# Editing a nanobody against the ICEBs1 excisionase

A helical phenylalanine sits at the heart of this site on the ICEBs1 excisionase from Oceanobacillus oncorhynchi, with greasy side chains, a lysine and a histidine around it. Our binder is a 122-residue nanobody. Every structure and binding effect here is computed, and none has been measured.

Target: MTNSKEFLDRDDVMQILDCSRNKAYTIIRDLNKEMEDEGYYVVQGKVNRKKFEDKFVYHGSKAKLETV

Starting nanobody: QVQLQESGGGLVQPGGSLRLSCSASGSTSSIYIMGWYRQALGKQRELVANIFITGIAFYIDSVKGRFTISRDNAKNMVYLQMNSLKPEDTAVYFCNASQLPDEDSIGIVDYWGQGTQVTVSS

Structure prediction before any mutation:
């Protein structure tokens, strides 16, 4: 990966998702809690790029077609 | 809350082109990503391409250079231009949209279209 950041800060998240500052903080906080629960090191105020992508880019790959 | 309508599927020869379209209607204001997934007979559904509301696009390796995803935010449309089609691209293609509706949570809500068949045959 030539120019990929390993960690995304709040401004990065806001620019990618076009979301509010508060939403970006919520995303970073909650994903970092998931990372900590899995035993990974976190950087305060930033989120692991691969964790972010797994959550938001590839979410639909994990969703099952549900017909009720 | 969100309805997705696909069009543009069909039967083409190898090397041919198709353009898929998807429109989103309803409560679309917090959709952050739209894209295309495909499911071949007997296989799991797989991502093909996604595009964020901001225009940032992702592709799986097998379609890079052949497929182009684009969006028109004013019309809530997403398009998949498929060039140099191969028999292995044969699948039902589903439009997908994902929404972040709550300010205080990271819960994602997914919406799916009915699917449009793409068949690439000799």
């Amino acid at each position: 990966m030539t120019n990929s950041k390993e960690f995304l800060d709040r401004d990065d998240v806001m620019q990618i998702l076009d979301c509010s500052r508060n939403k970006a903080y919520t995303i970073i906080r909650d994903l970092n809690k998931e990372m900590e629960d899995e035993g990974y090191y976190v950087v305060q105020g930033k989120v692991n790029r691969k964790k972010f992508e797994d959550k938001f880019v590839y979410h639909g790959s994990k969703a099952k077609l549900e017909t009720v | 809350q969100v309805q997705l309508q696909e069009s543009g599927g069909g039967l083409v020869q190898p090397g041919g082109s198709l353009r898929l379209s998807c429109s989103a209607s309803g409560s679309t204001s917090s959709i952050y990503i739209m894209g295309w997934y495909r499911q071949a007979l007997g296989k799991q559904r797989e991502l093909v391409a996604n595009i964020f509301i901001t225009g940032i696009a992702f592709y799986i390796d097998s379609v890079k250079g052949r497929f182009t995803i684009s969006r028109d935010n004013a019309k809530n449309m997403v398009y998949l231009q498929m060039n140099s089609l191969k028999p292995e691209d044969t699948a039902v293609y589903f439009c997908n949209a994902s929404q972040l509706p709550d300010e205080d949570s990271i819960g994602i809500v997914d919406y799916w279209g009915q699917g449009t068949q793409v068949t690439v045959s000799s």

Numbering runs straight along each chain, with no antibody scheme. At the start, the binder's Tyr32 in CDR1 lies against that phenylalanine, Phe56, and hydrogen-bonds to its backbone. CDR2 covers the target's Ile16 and Val57, CDR3 reaches Lys23 and His59, and the framework meets the stretch around Gly60 and Leu65. Each mutant is built from, and compared with, the best design so far.

## T54R+F58D

The predicted effect of T54R+F58D on binding is neutral. In CDR2, Arg54 gives up threonine's hydrogen bond to the target's Ile16 backbone but forms a salt bridge with Asp18. Asp58 loses the phenyl ring's contact with the target's Val57, and the pose shifts. Gains and losses may cancel, and neither edit is kept.

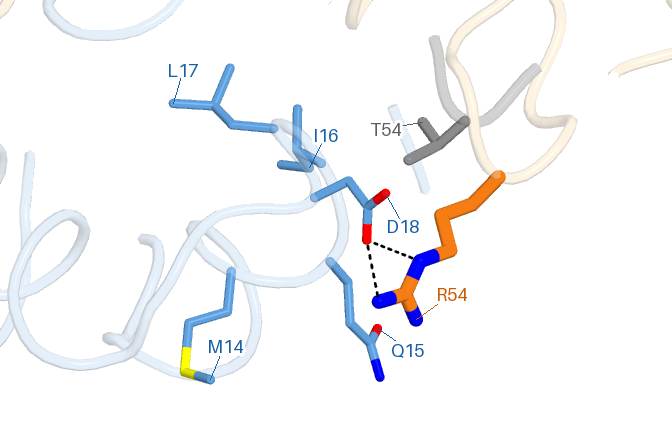
T54R beside the target's Gln15, Ile16 and Asp18, with the old side chain gray, the new one orange and target residues blue. Here and below, any dashes link polar atoms that lie close in one sampled model; the discussion ignores those that don't recur across predictions.

## L100Y+I106F

With L100Y+I106F in CDR3, the binder is predicted to bind more loosely. Tyr100 hydrogen-bonds to the target's Asp30 but leaves Phe56. Ile106 had nestled among the target's Thr26, Ile27, Asp30, Leu31 and Lys55, whereas Phe106 only grazes Asp30, perhaps too bulky to fit. The binder's Tyr32 also loses its hold on Phe56.

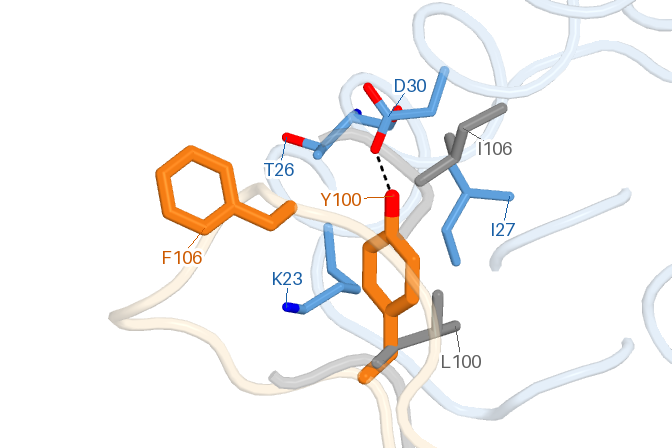
L100Y+I106F near the target's Lys23, Thr26, Ile27 and Asp30, with the old binder laid onto the new pose.

## F52Q+I108V+D110N

For F52Q+I108V+D110N, the predicted verdict is unfavorable. Polar Gln52 hardly reaches the target's greasy Ile16, Leu17 and Val57 patch, which phenylalanine covered. In CDR3, Val108 keeps the target's Phe56 but drops Lys55 and His59, and Asn110 loses the hydrogen bond to His59. The pose shifts, and the blame could lie with any of the three.

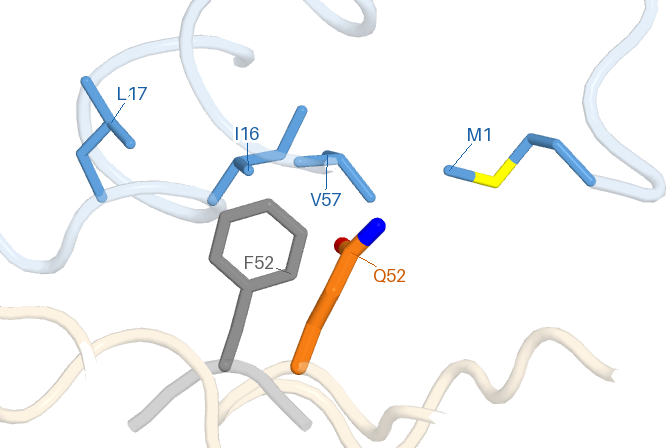
F52Q with the target's Ile16, Leu17 and Val57.

## D104L+I108V

D104L+I108V comes out unfavorable for predicted binding. Position 104 in CDR3 only skims the target, before and after. The shorter Val108 misses the target's Lys55, and the framework's Tyr37 loses its bond to the Gly60 backbone. Both I108V mutants fare worse, which hints at a preference for isoleucine, though neither isolates it.

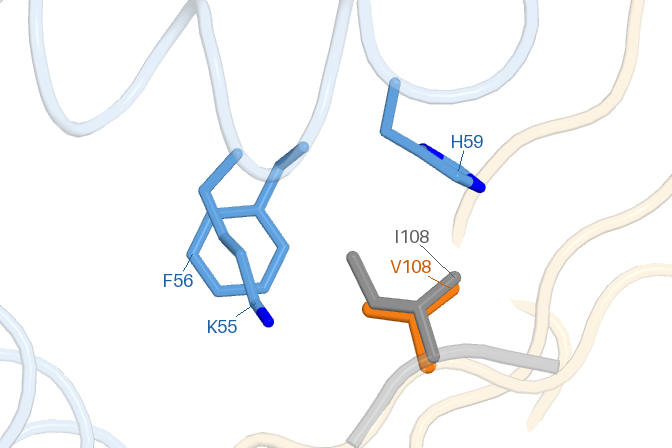
I108V beside the target's Lys55, Phe56 and His59.

## L100W

Once L100W is in place, modelled binding weakens. The indole adds the target's Leu17 and Ile27 to leucine's contacts with Lys23 and Phe56. However, the binder's Tyr32 loses its hydrogen bond to Phe56, and Ile108 comes off His59. In this setting, the large ring seems to gain its contacts at its neighbors' expense.

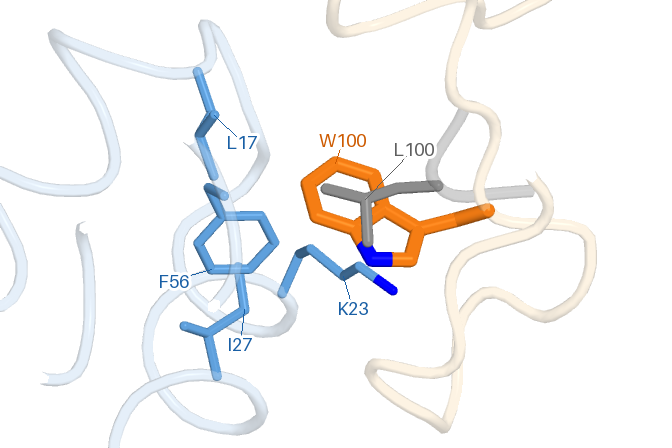
L100W among the target's Leu17, Lys23, Ile27 and Phe56.

## I33L+F52L

Looking at I33L+F52L, the predicted verdict is favorable. Leu33 in CDR1 rests on the target's Val57, which isoleucine only brushed, while the smaller Leu52 keeps just Ile16. The pose shifts: the binder's Ser98 bonds to His59 and Leu100 reaches Leu17, though Tyr37 lets go of Gly60 and Ser61. The pair may help by reseating the binder, and it becomes the best design so far.

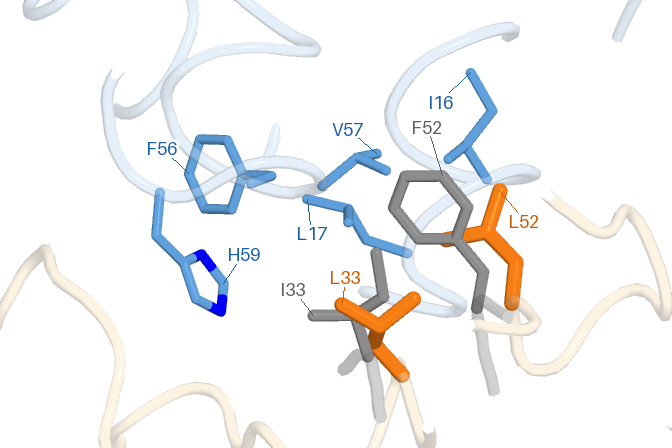
I33L+F52L with the target's Ile16, Leu17, Phe56 and Val57.

## D110E

D110E is neutral for predicted binding. Aspartate hydrogen-bonds to the target's His59, while the longer glutamate simply leans against it. That particular bond appears dispensable, at least when contact remains. Asp110 stays.

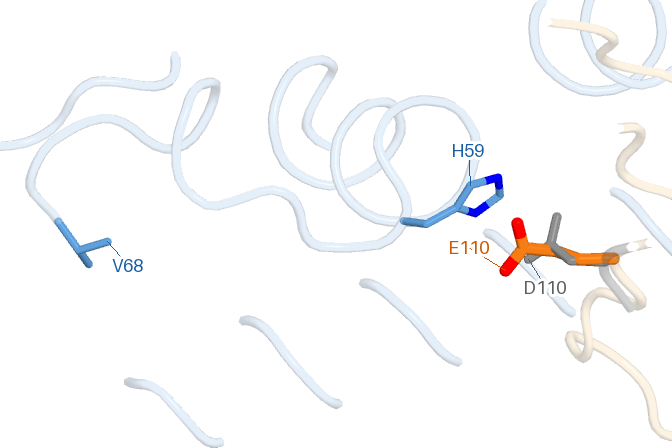
D110E next to the target's His59.

## Y32W+L33D+E103V

With Y32W+L33D+E103V, the binder is expected to bind far more loosely. No reliable pose emerges, so there are no new contacts to read. The edits remove the tyrosine bonded to the target's Phe56 and put a charge where leucine met Val57, both plausible costs. Glu103 in CDR3 was only grazing the target's Lys23.

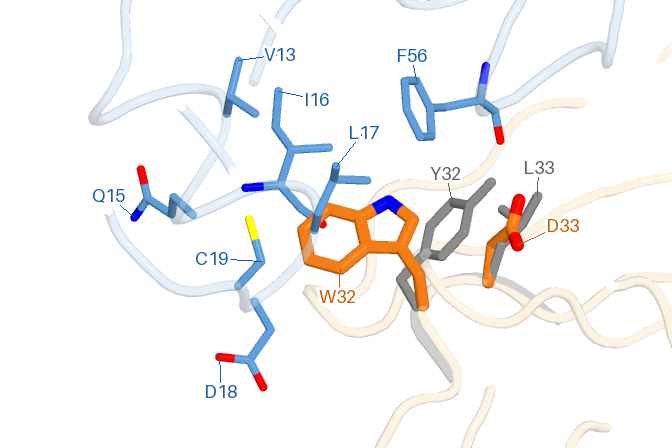
Y32W+L33D near the target's Leu17 and Phe56, with the mutant laid onto the earlier design's pose.

## F58V

For F58V, the computed verdict is neutral. Valine keeps the contact with the target's Val57 and adds Tyr58, while the binder's Asp110 loses its bond to His59. This CDR2 position apparently has no need of a ring, but with nothing gained, phenylalanine stays.

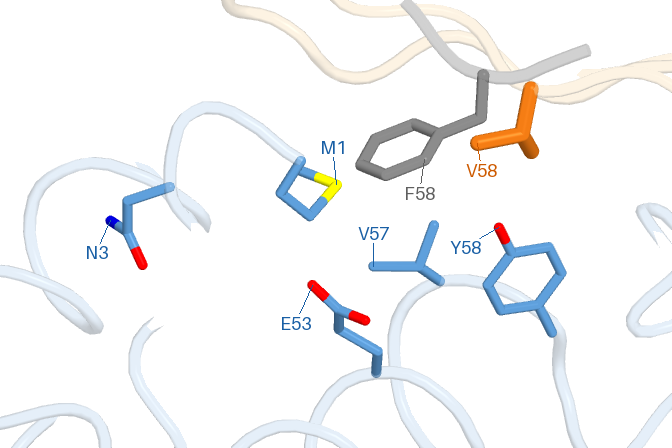
F58V beside the target's Val57 and Tyr58.

## N50D+D102E

The predicted effect of N50D+D102E is unfavorable. Asn50 in CDR2 hydrogen-bonds to the target's Val57 backbone; aspartate, which lacks the amide donor, turns to His59 instead. Glu102 loses a backbone hydrogen bond to the target's Lys23. As the pose shifts, the binder's Leu33 and Phe58 both leave Val57, which may be the main cost.

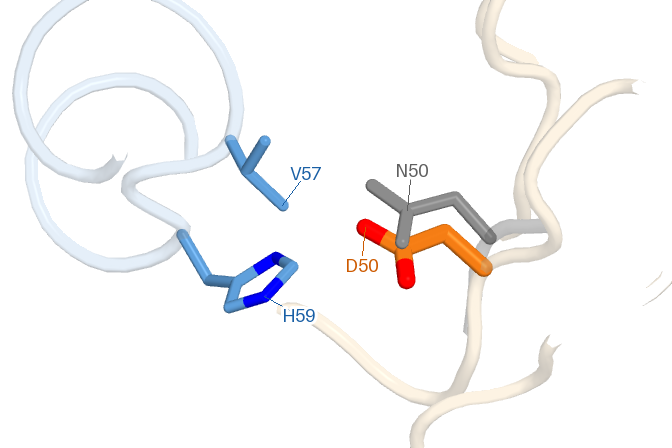
N50D with the target's Val57 and His59.

## Y32F+N50D+P101R

Adopting Y32F+N50D+P101R is predicted to loosen binding greatly. Phe32 still touches the target's Leu17 and Phe56 but has no hydroxyl to bond with, and Asp50 again loses the Val57 backbone. Arg101 gains a backbone bond to the target's Lys23. In the shifted pose, the binder's Ser98 and Asp110 trade His59 for Lys62, and the new polar contacts evidently fail to make up for the old.

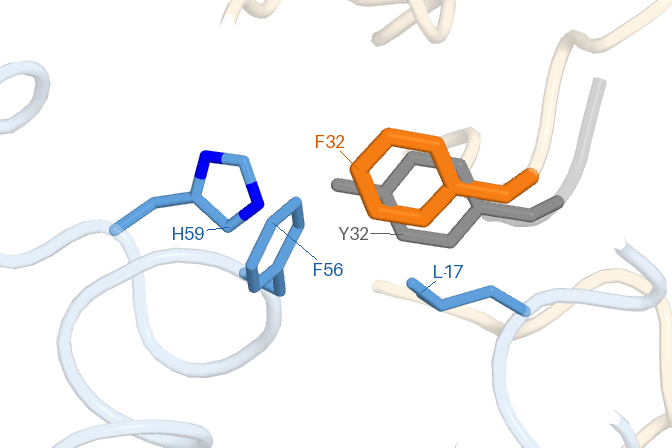
Y32F beside the target's Leu17, Phe56 and His59.

## L100W on the I33L+F52L background

Here, the predicted verdict on L100W is favorable. Leucine touched the target's Leu17 and Phe56; tryptophan lies against Leu17, Cys19 and Lys23. The pose shifts, restoring the binder's Tyr37 contact with Gly60 and Thr54 bond to Ile16, though Leu52 leaves Ile16. This time Tyr32 keeps its hydrogen bond, so the earlier leucine edits may have made room for the indole. This is now the best design so far.

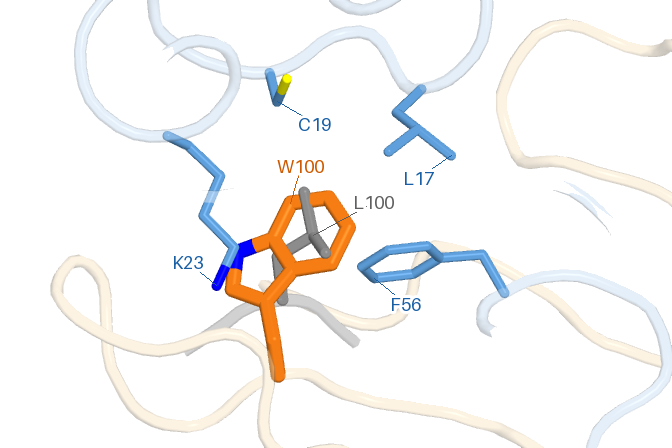
L100W with the target's Leu17, Cys19, Lys23 and Phe56.

## S105I

S105I is strongly unfavorable for predicted binding. Ser105 hydrogen-bonds through its backbone to the target's Lys23, which Ile105 scarcely touches. The binder's neighboring Ile106 also loses Thr26. Since the lost bond belongs to the main chain, the branched side chain probably acts by distorting CDR3.

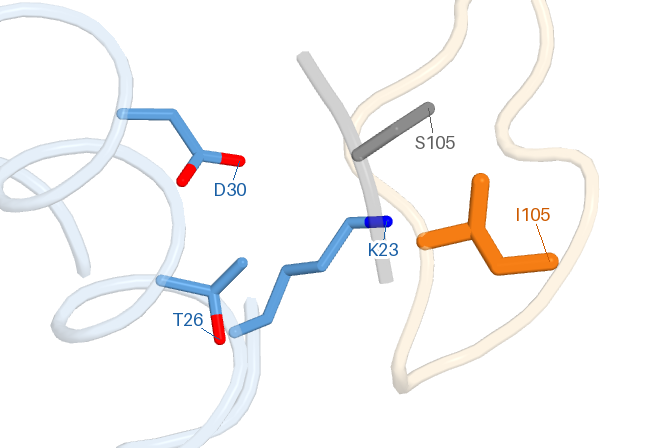
S105I near the target's Lys23, Thr26 and Asp30.

## L33W+I56P+F58Y

Once L33W+I56P+F58Y goes in, modelled binding falls sharply. Trp33 bonds to the target's Val57 backbone and touches His59, and Tyr58 reaches the target's Leu65 and Thr67. But Pro56 abandons isoleucine's contact with the target's Ile16, and the binder's Tyr32 switches its hydrogen bond from Phe56 to His59. Crowding or a proline-bent CDR2 could be responsible.

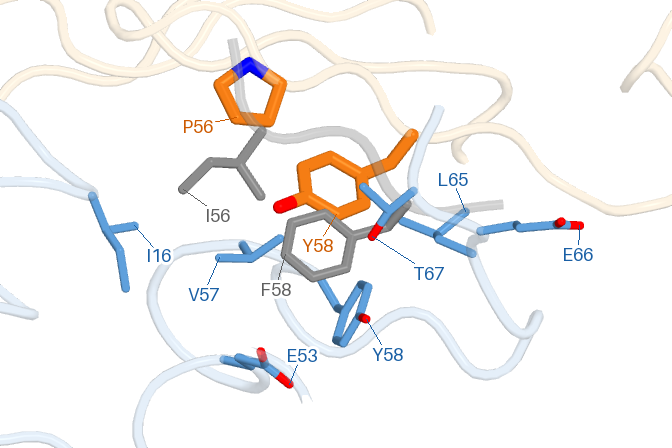
I56P+F58Y with the target's Ile16, Val57, Leu65 and Thr67.

## Y32I

Looking at Y32I, the predicted verdict is strongly unfavorable. Isoleucine still touches the target's Phe56 but loses both Leu17 and the hydrogen bond, and the binder's Ile106 comes off Phe56. A greasy side chain alone seems insufficient here.

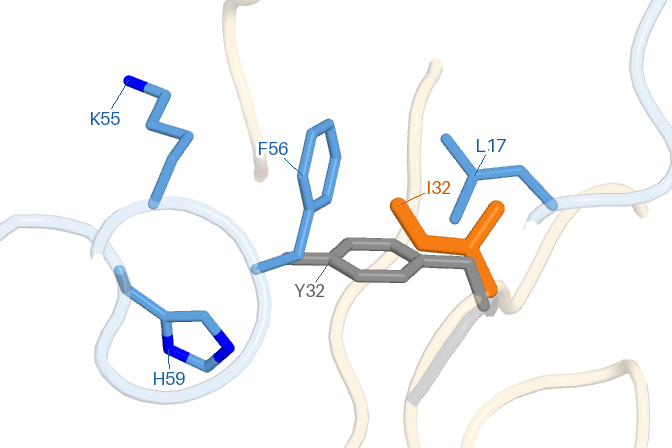
Y32I beside the target's Leu17 and Phe56.

## Y32S

Y32S also has a strongly unfavorable predicted effect. Serine carries a hydroxyl but makes no lasting contact with the target, presumably because it is too short. Tyrosine appears to work by combining a ring for the target's Leu17 and Phe56 with a hydroxyl that reaches the backbone.

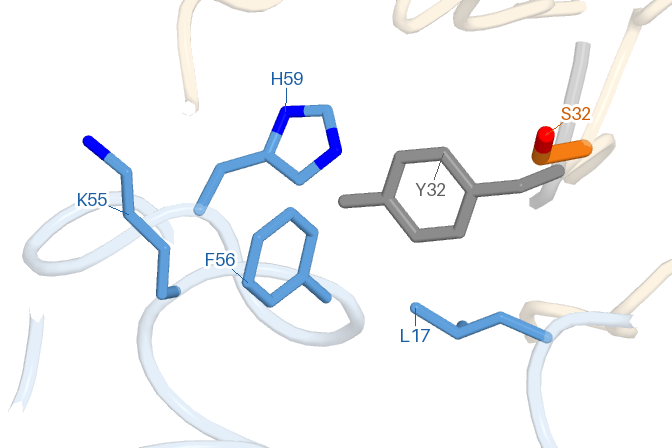
Y32S with the target's Leu17 and Phe56.

## A57T+P101V+G107D

With A57T+P101V+G107D, the binder is predicted to bind more tightly. None of these positions, one in CDR2 and two in CDR3, steadily touches the target before or after. The binder's Trp100 moves from the target's Cys19 to Phe56, while Ile106 and Ile108 leave Lys55. The contacts don't explain the gain, though replacing a proline and a glycine could reshape the loop. All three edits are kept.

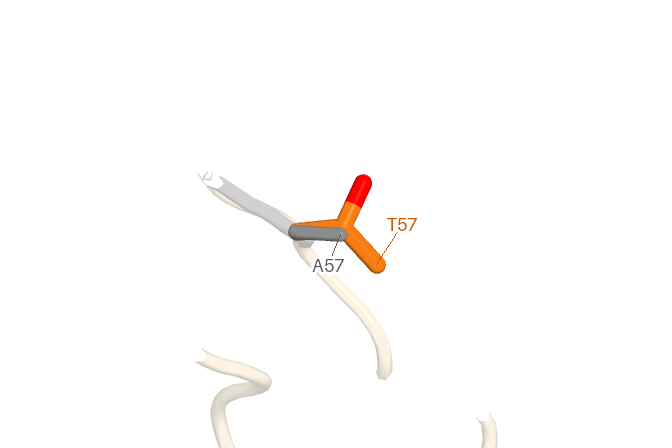
A57T, with no target residue close enough to be drawn.

## What this target wants

The best design overall carries I33L+F52L+A57T+L100W+P101V+G107D. It is predicted to bind far better than the starting nanobody, with a confidently modelled interface.

Final nanobody: QVQLQESGGGLVQPGGSLRLSCSASGSTSSIYLMGWYRQALGKQRELVANILITGITFYIDSVKGRFTISRDNAKNMVYLQMNSLKPEDTAVYFCNASQWVDEDSIDIVDYWGQGTQVTVSS

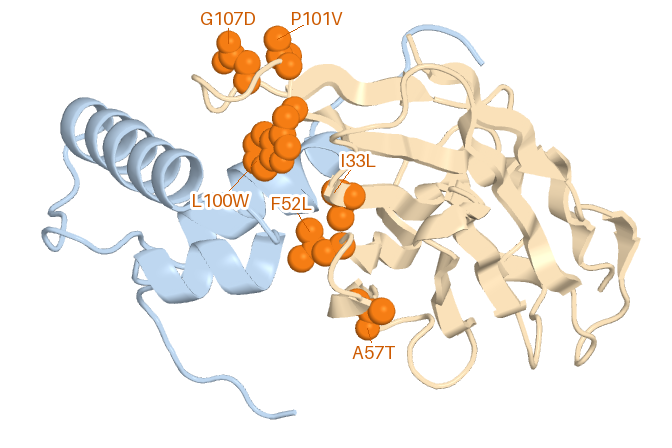
The final complex, with the target pale blue, the binder pale orange and side chains that differ from the start as orange spheres.

The predictions favor tyrosine at binder position 32 most clearly, covering the target's Leu17 and Phe56 and bonding to the Phe56 backbone. Around it they favor nonpolar side chains: Leu33 on the target's Val57, Ile56 on Ile16, Ile106 against Thr26 and Ile27, and Ile108 on His59, though most were only changed in combination. Tryptophan suits position 100, but helps only after I33L+F52L.

On the polar side, the predictions favor a small serine at 105, with the CDR3 backbone bonded to the target's Lys23, and probably Asn50 bonded to the Val57 backbone. The binder's positions 58 and 110 are more forgiving, accepting valine and glutamate.

The things to avoid are replacing Tyr32, putting branched bulk at 105 and, less certainly, placing aspartate at 33 or 50. In these models, extra contacts elsewhere never make up for losing the hydrogen bond between the binder's Tyr32 and the target's Phe56.